# Side-chain changes in a minibinder against a response regulator receiver

The target is a response regulator receiver from Methanosarcinaceae, possibly one domain of a larger protein. The site is a largely hydrophobic helical surface, together with neighbouring loops and part of a strand.

Target sequence: MPEILIVEDNLLNLVIEADLLKSCGYDPKKAKNGFEALEVLSKVKVDLVLMDMELPKMHGLELLQRIKCNPETQGIRVVAVTGHCDPESEQEFLKAGCHAVLSKPINFDLFGAQVKEFLTATNSPG

Starting binder, 64 residues: HLSPQLRRTRARVQKLDGRRAQSLWGDLLEMYEENAGSDQDEDYRIALEMVREQIAEAKRTGNN

The predicted pose of the binder on its target:
């Protein structure tokens, strides 16, 4: 079973998103901030990170850079989740190493299929 | 009135059968207890009540 980590500081969103993925057959790990995310990544081999880019204390780009600069984690697929979906921001996230970008609010009806696509895609254009 | 986040949560919760609503209740309660005392507590209380109401509705309609 693929290991998914959700990084989201809004705890209600975090629980709802995790519950939705549980209904799709996953068992995601949860982190409420970038430091918790790094703790999980140090202990668990993760296949996909769904990262809210508007995190407090440690900005999503900083967390992304830490993941991509560490040889132990740089191969992990990261999907940015953001309310700022203008083309310039999307290009910035993709150039920084994200596999894809999802706009907020997450579509609860599509989320399971989107995650399945992220897990199974082979070298999708970023 | 409800925030956009809580309105989306309500729409999701209202689609749940009783078993799924009970599972979400447990997950919400666990997260709330582990993180109580934050500025998010009110949203949790409202969400917990939404799920409690859905559990009761599922029992009344047999949608378990």
């Amino acid at each position: 079973m693929p290991e998914i980590l959700i990084v989201e500081d809004n705890l209600l969103n975090l629980v709802i998103e995790a519950d939705l993925l549980k209904s799709c057959g996953y068992d995601p790990k949860k982190a409420k901030n970038g430091f918790e995310a790094l703790e999980v990544l140090s202990k668990v081999k993760v296949d996909l990170v769904l990262m809210d880019m508007e995190l407090p204390k440690m900005h999503g780009l900083e967390l992304l850079q830490r993941i991509k600069c560490n040889p132990e984690t740089q191969g992990i697929r990261v999907v940015a989740v953001t309310g700022h979906c203008d083309p310039e921001s999307e290009q910035e996230f993709l150039k920084a190493g994200c596999h894809a970008v999802l706009s907020k609010p997450i579509n609860f009806d599509l989320f399971g299929a989107q995650v399945k696509e992220f897990l199974t895609a082979t070298n999708s254009p970023g | 009135h409800l925030s956009p986040q809580l309105r989306r949560t309500r729409a999701r919760v209202q689609k749940l059968d009783g078993r799924r609503a009970q599972s979400l209740w447990g997950d919400l309660l666990e997260m709330y207890e582990e993180n109580a005392g934050s500025d998010q507590d009110e949203d949790y209380r409202i969400a917990l009540e939404m799920v409690r109401e859905q559990i009761a509705e599922a029992k009344r309609t047999g949608n378990n």

The target helix presents L11, L12, V15, I16 and L20, and a nearby loop adds P105, I106 and F108. Among and around them lie the polar N10 and N13, the acidic D9, D19 and D109, and the basic K22, K30 and K32.

Every structure and effect described here comes from computational prediction, and none has been measured. Each step is compared with the parent, the best design so far, and only a change that improves on it is carried forward.

## L24E

When L24E is applied, predicted contact with the target weakens sharply. In binder helix 2, L24 rests against target I16 and D19. With glutamate there, the model cannot place the binder reliably. A likely reason is the cost of burying a negative charge beside a hydrophobic side chain and another acid.

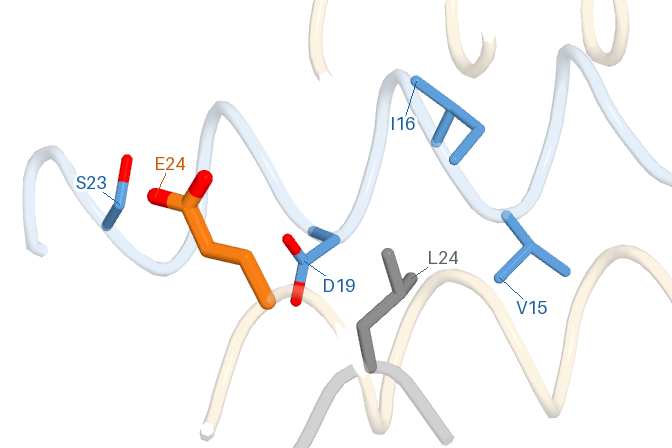
L24E laid onto the parent's pose, with the old side chain gray, the new one orange, and target V15, I16, D19 and S23 blue. The close-ups each come from a single predicted structure, whose polar contacts are dashed; some don't hold up in repeat predictions, and the text doesn't count them.

## Q5L

In this model, Q5L appears to leave binding about the same. Q5, in binder helix 1, hydrogen-bonds to target N10 and N13 and touches L12. Leucine gives up those bonds but lies against L12 and N13, so nonpolar contact may make up the difference.

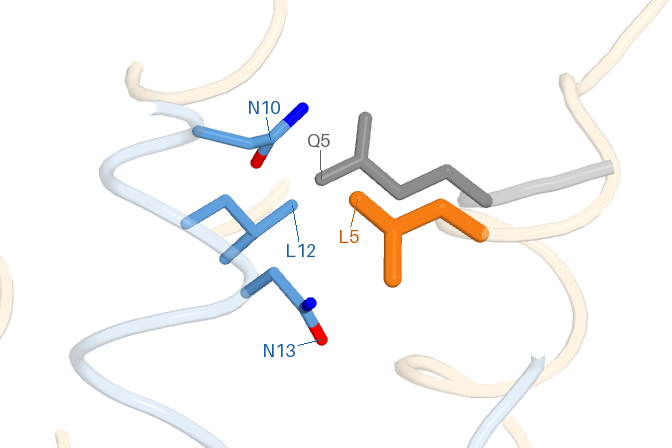
Q5L with target N10, L12 and N13.

## L24R

According to the prediction, L24R makes the binder far worse at holding the target. Again, no reliable pose emerges. Arginine could in principle pair with target D19, yet both charges fare badly here, suggesting that leucine's nonpolar fit against target I16 matters more.

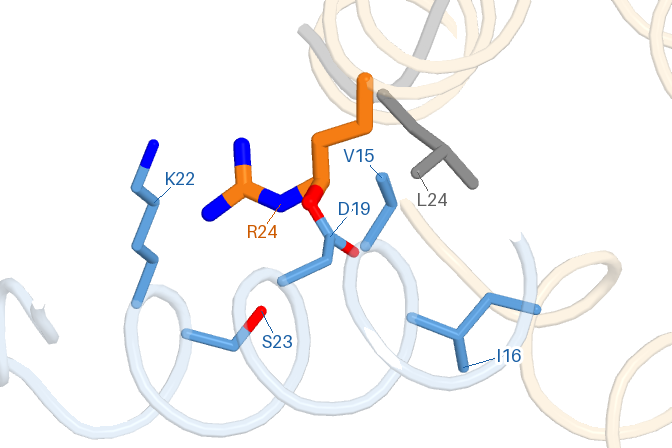
L24R with target V15, I16, D19, K22 and S23.

## T9L

With T9L, binding is expected to weaken greatly. In binder helix 1, both threonine and leucine touch target I16. Binder L6 gains contact with target L12, but binder L24, K15 and N35 lose interactions with target I16, D109 and K32, respectively. The bulkier side chain may shift how the binder sits.

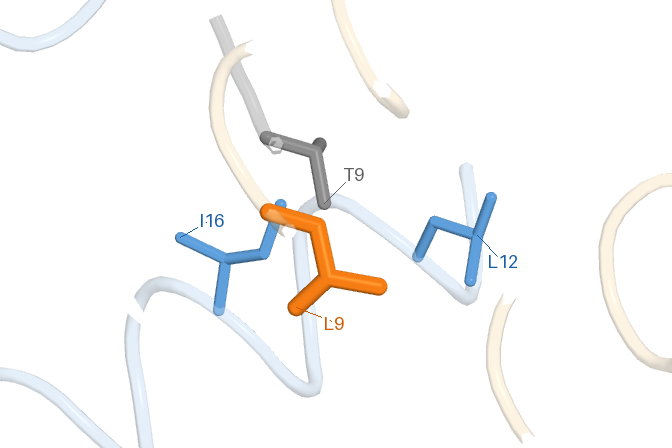
T9L with target L12 and I16.

## R8I

In this model, R8I appears to leave the binder worse at binding the target. From binder helix 1, R8 lies against target P105 and F108 and hydrogen-bonds to the I106 backbone. Isoleucine, shorter and lacking a side-chain donor, keeps only F108. Despite some new packing nearby, binder Q5 also loses its contacts.

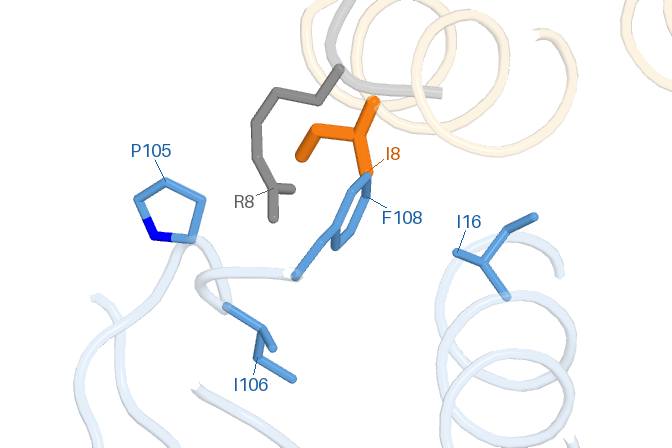
R8I with target I16, P105, I106 and F108.

## T9S

The prediction is that T9S loosens the binder's hold. Serine keeps target I16, adds L12 and hydrogen-bonds to N13, while binder Q5 leaves target N10, L12 and N13 for I106. That rearrangement may outweigh the gains, a reminder that added contacts need not improve an interface.

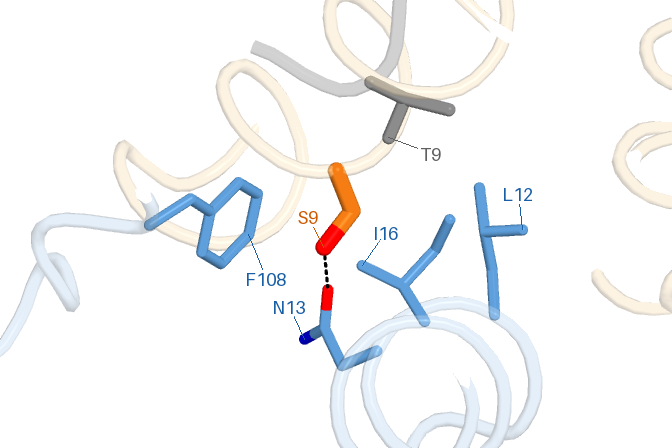
T9S with target L12, N13, I16 and F108.

## R12Y

When R12Y is applied, modelled contact with the target strengthens. R12, in binder helix 1, touches target L20 and F108. Tyrosine keeps both, extends to I16 and D19, and hydrogen-bonds to D19 and the L20 backbone. An aromatic ring with a polar tip seems well matched to this hydrophobic patch and its polar rim. This variant becomes the parent.

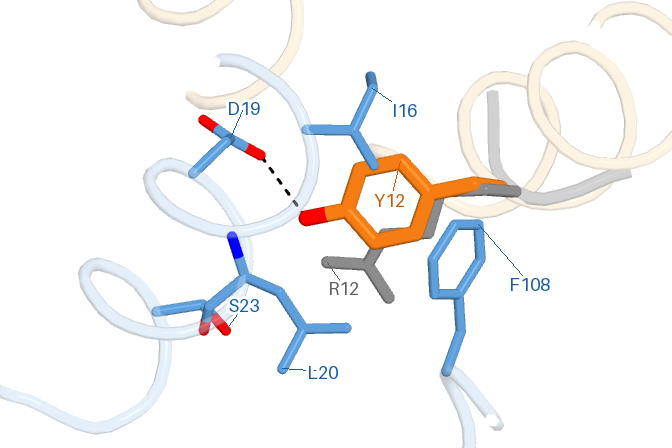
R12Y with target I16, D19, L20, S23 and F108.

## Q5E

In this model, Q5E appears to leave binding far worse. Glutamate keeps target L12 and N13 but loses the hydrogen bond to N10. New packing appears elsewhere, yet binder Y12 loses target I16 and D19. Since leucine is tolerated in the earlier parent without the N10 bond, the added charge is the likelier cause.

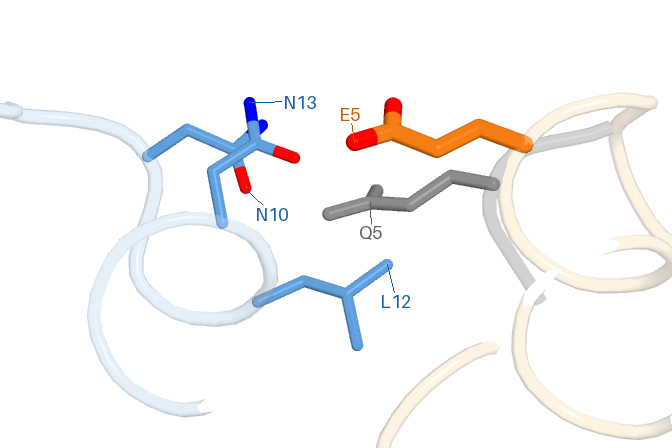
Q5E with target N10, L12 and N13.

## R8P

According to the prediction, R8P makes the binder worse at holding the target. Proline only grazes target F108, giving up P105 and the I106 backbone bond, and binder Q5 loses target L12 and N13. As with isoleucine, the reach seems too short, and proline may also disturb the helix.

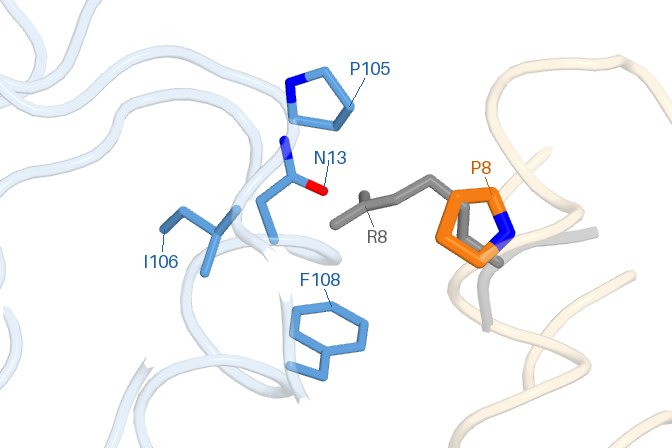
R8P with target N13, P105, I106 and F108.

## M31Q

With M31Q, predicted binding persists essentially unchanged. M31, in binder helix 2, touches target L11, V15 and K30, whereas glutamine retains only V15. Methionine's additional contacts apparently contribute little.

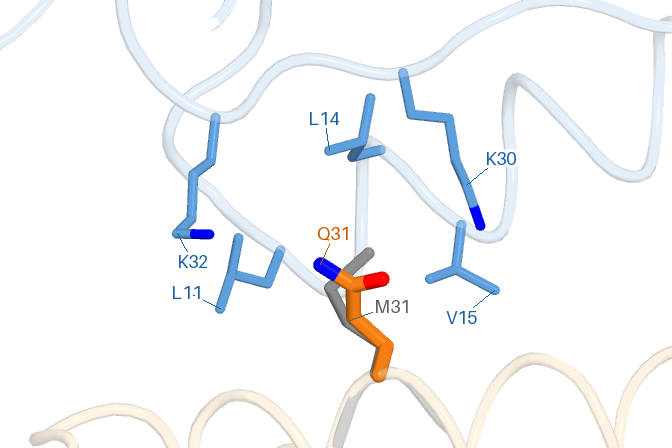
M31Q with target L11, L14, V15, K30 and K32.

## L28D

In this model, L28D appears to leave the binder much worse at binding. L28, in binder helix 2, covers target V15, and the aspartate variant has no dependable pose. As at binder position 24, one turn away, a charge is probably costly against this nonpolar surface.

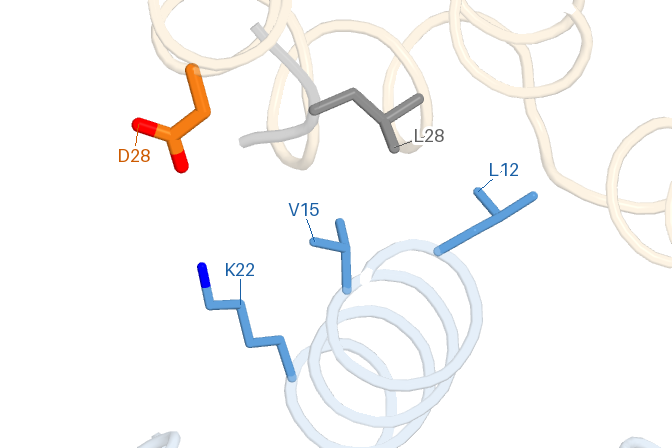
L28D laid onto the parent's pose, with target L12, V15 and K22.

## Y44L

According to the prediction, Y44L makes the binder better at holding the target. Y44, in binder helix 3, sits against target L11 and L12 and hydrogen-bonds to the L11 backbone. Leucine keeps the packing without the bond, and binder Q40 gains contact with target N10. The smaller side chain may let the helix settle more snugly. Y44L joins R12Y in the parent.

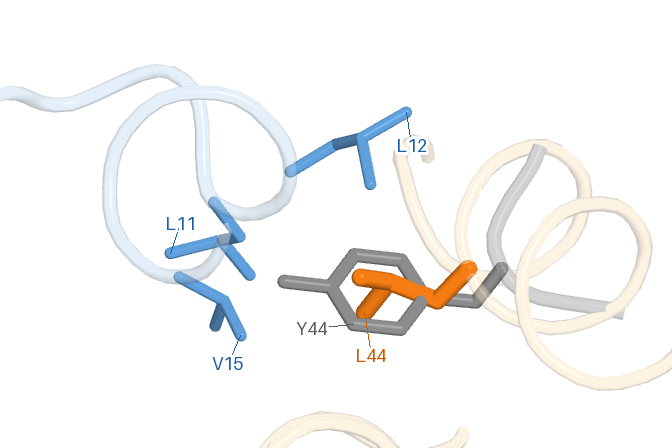
Y44L with target L11, L12 and V15.

## Q40Y

When Q40Y is applied, binding is expected to hold steady. Q40, in binder helix 3, hydrogen-bonds to the backbone of target D9 and L11 and touches N10 and L11. Tyrosine spreads over all these residues and bonds to D9, but the L11 bond goes and binder A47 loses target L12. Gains and losses may cancel.

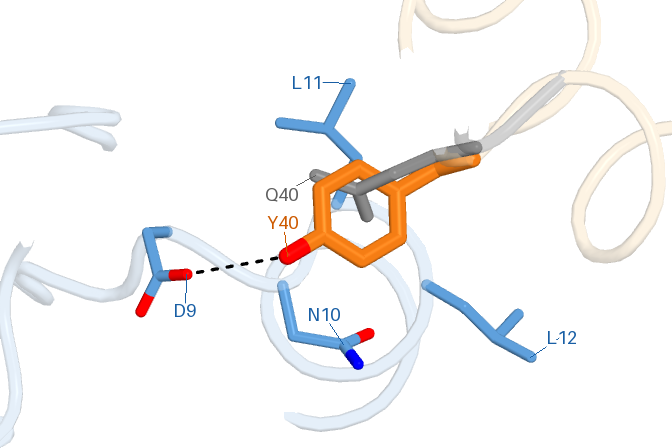
Q40Y with target D9, N10, L11 and L12.

## D43P

In this model, D43P appears to leave the binder no better or worse at binding. Either residue, in binder helix 3, only brushes target L12. Binder T9 loses its contact with that leucine at no evident cost. Proline often disrupts helices, but this peripheral position seems to accept it.

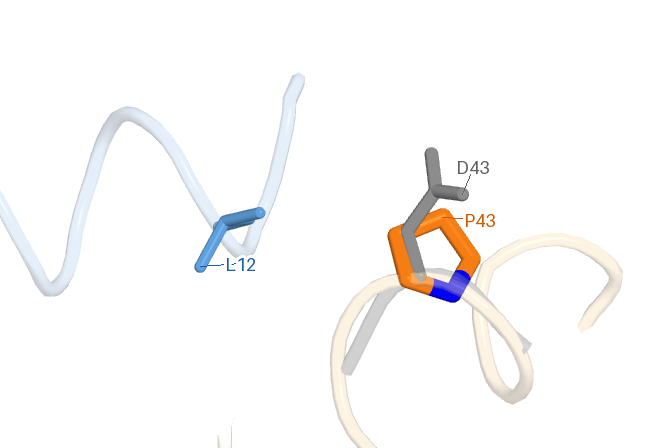
D43P with target L12.

## Q40W

The prediction gives Q40W much the same hold as the parent. Tryptophan keeps the bond to the target D9 backbone and covers D9, N10 and L11. As with tyrosine, the L11 bond is lost and binder A47 leaves target L12, so a larger ring brings no apparent benefit.

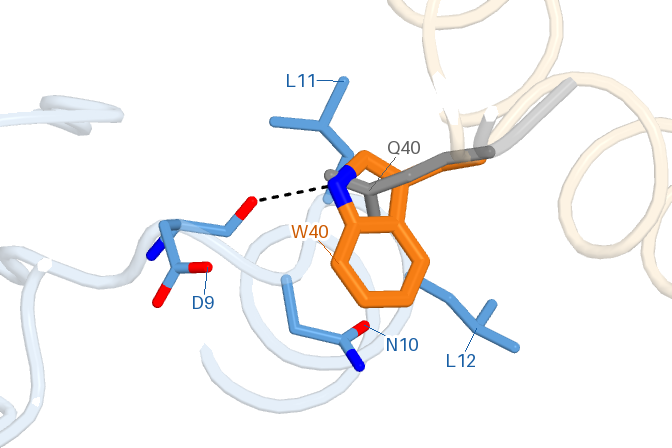
Q40W with target D9, N10, L11 and L12.

## R8W

With R8W, computed binding stays about level. Tryptophan preserves arginine's contacts with target P105, F108 and the I106 backbone, and adds N13 and I16. Set beside isoleucine and proline, this suggests that reach and a hydrogen-bond donor matter more here than positive charge.

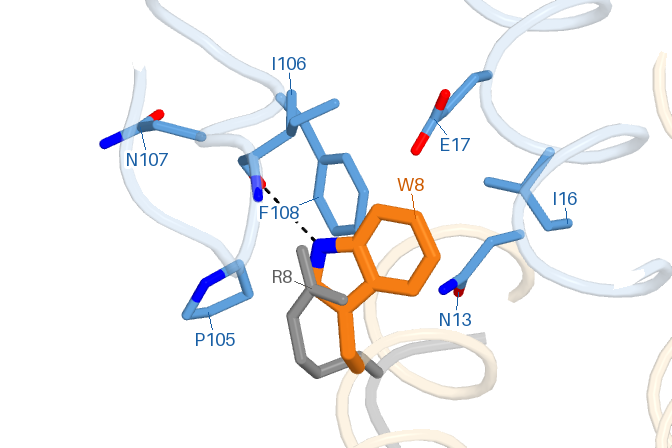
R8W with target N13, I16, P105, I106 and F108.

## A47V

In this model, A47V appears to make little difference to binding. Alanine and valine both touch target L12 from binder helix 3, so the added bulk finds no new partner. The salt bridge from binder K15 to target D109 disappears without evident penalty.

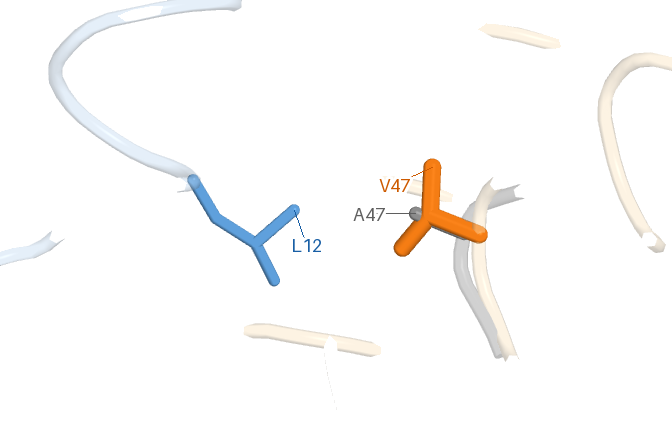
A47V with target L12.

## K15E

According to the prediction, K15E makes the binder no better or worse at holding the target. K15, in binder helix 1, pairs with target D109, while glutamate makes no lasting contact. The bridge probably adds little, as is common for ion pairs exposed to water.

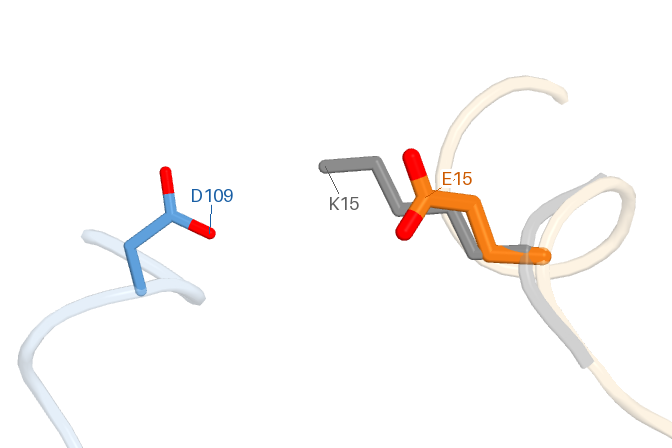
K15E with target D109.

## D27E

When D27E is applied, predicted binding remains about the same. D27, in binder helix 2, pairs with target K22 but sits near the like-charged D19. The longer glutamate avoids D19 and bridges to both K22 and K30. The contacts do not explain why this brings no gain.

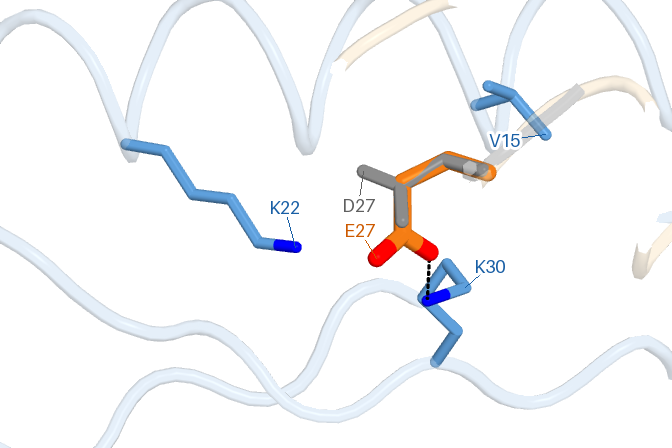
D27E with target V15, K22 and K30.

## R12Y+Y44L

The best design overall carries R12Y+Y44L. Its interface is confidently modelled, and it is predicted to bind far better than the start.

Final sequence: HLSPQLRRTRAYVQKLDGRRAQSLWGDLLEMYEENAGSDQDEDLRIALEMVREQIAEAKRTGNN

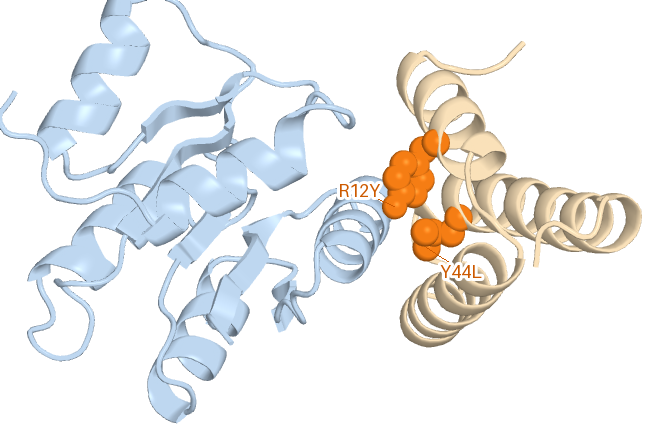
The final complex, with the target pale blue, the binder pale orange, and the side chains changed by R12Y+Y44L as orange spheres.

## What this target wants from a binder

The predictions favor nonpolar cover along the target helix. Binder leucines at 24, 28 and 44 meet target I16, V15 and the L11–L12 pair, respectively. At binder position 12, tyrosine is preferred to arginine, spanning target I16, L20 and F108 while hydrogen-bonding to D19.

Binder position 8 does best with a large hydrogen-bond donor, arginine or tryptophan, that reaches the target I106 backbone. Position 9 favors threonine over both leucine and serine, and position 5 accepts uncharged glutamine or leucine. Binder positions 15, 27, 31, 40, 43 and 47 tolerate the changes tried without benefiting from them.

On the binder, the predictions argue most strongly against either charge at 24, an acid at 5 or 28, and extra bulk at 9. They also disfavor side chains at 8 that fall short of the target loop's backbone.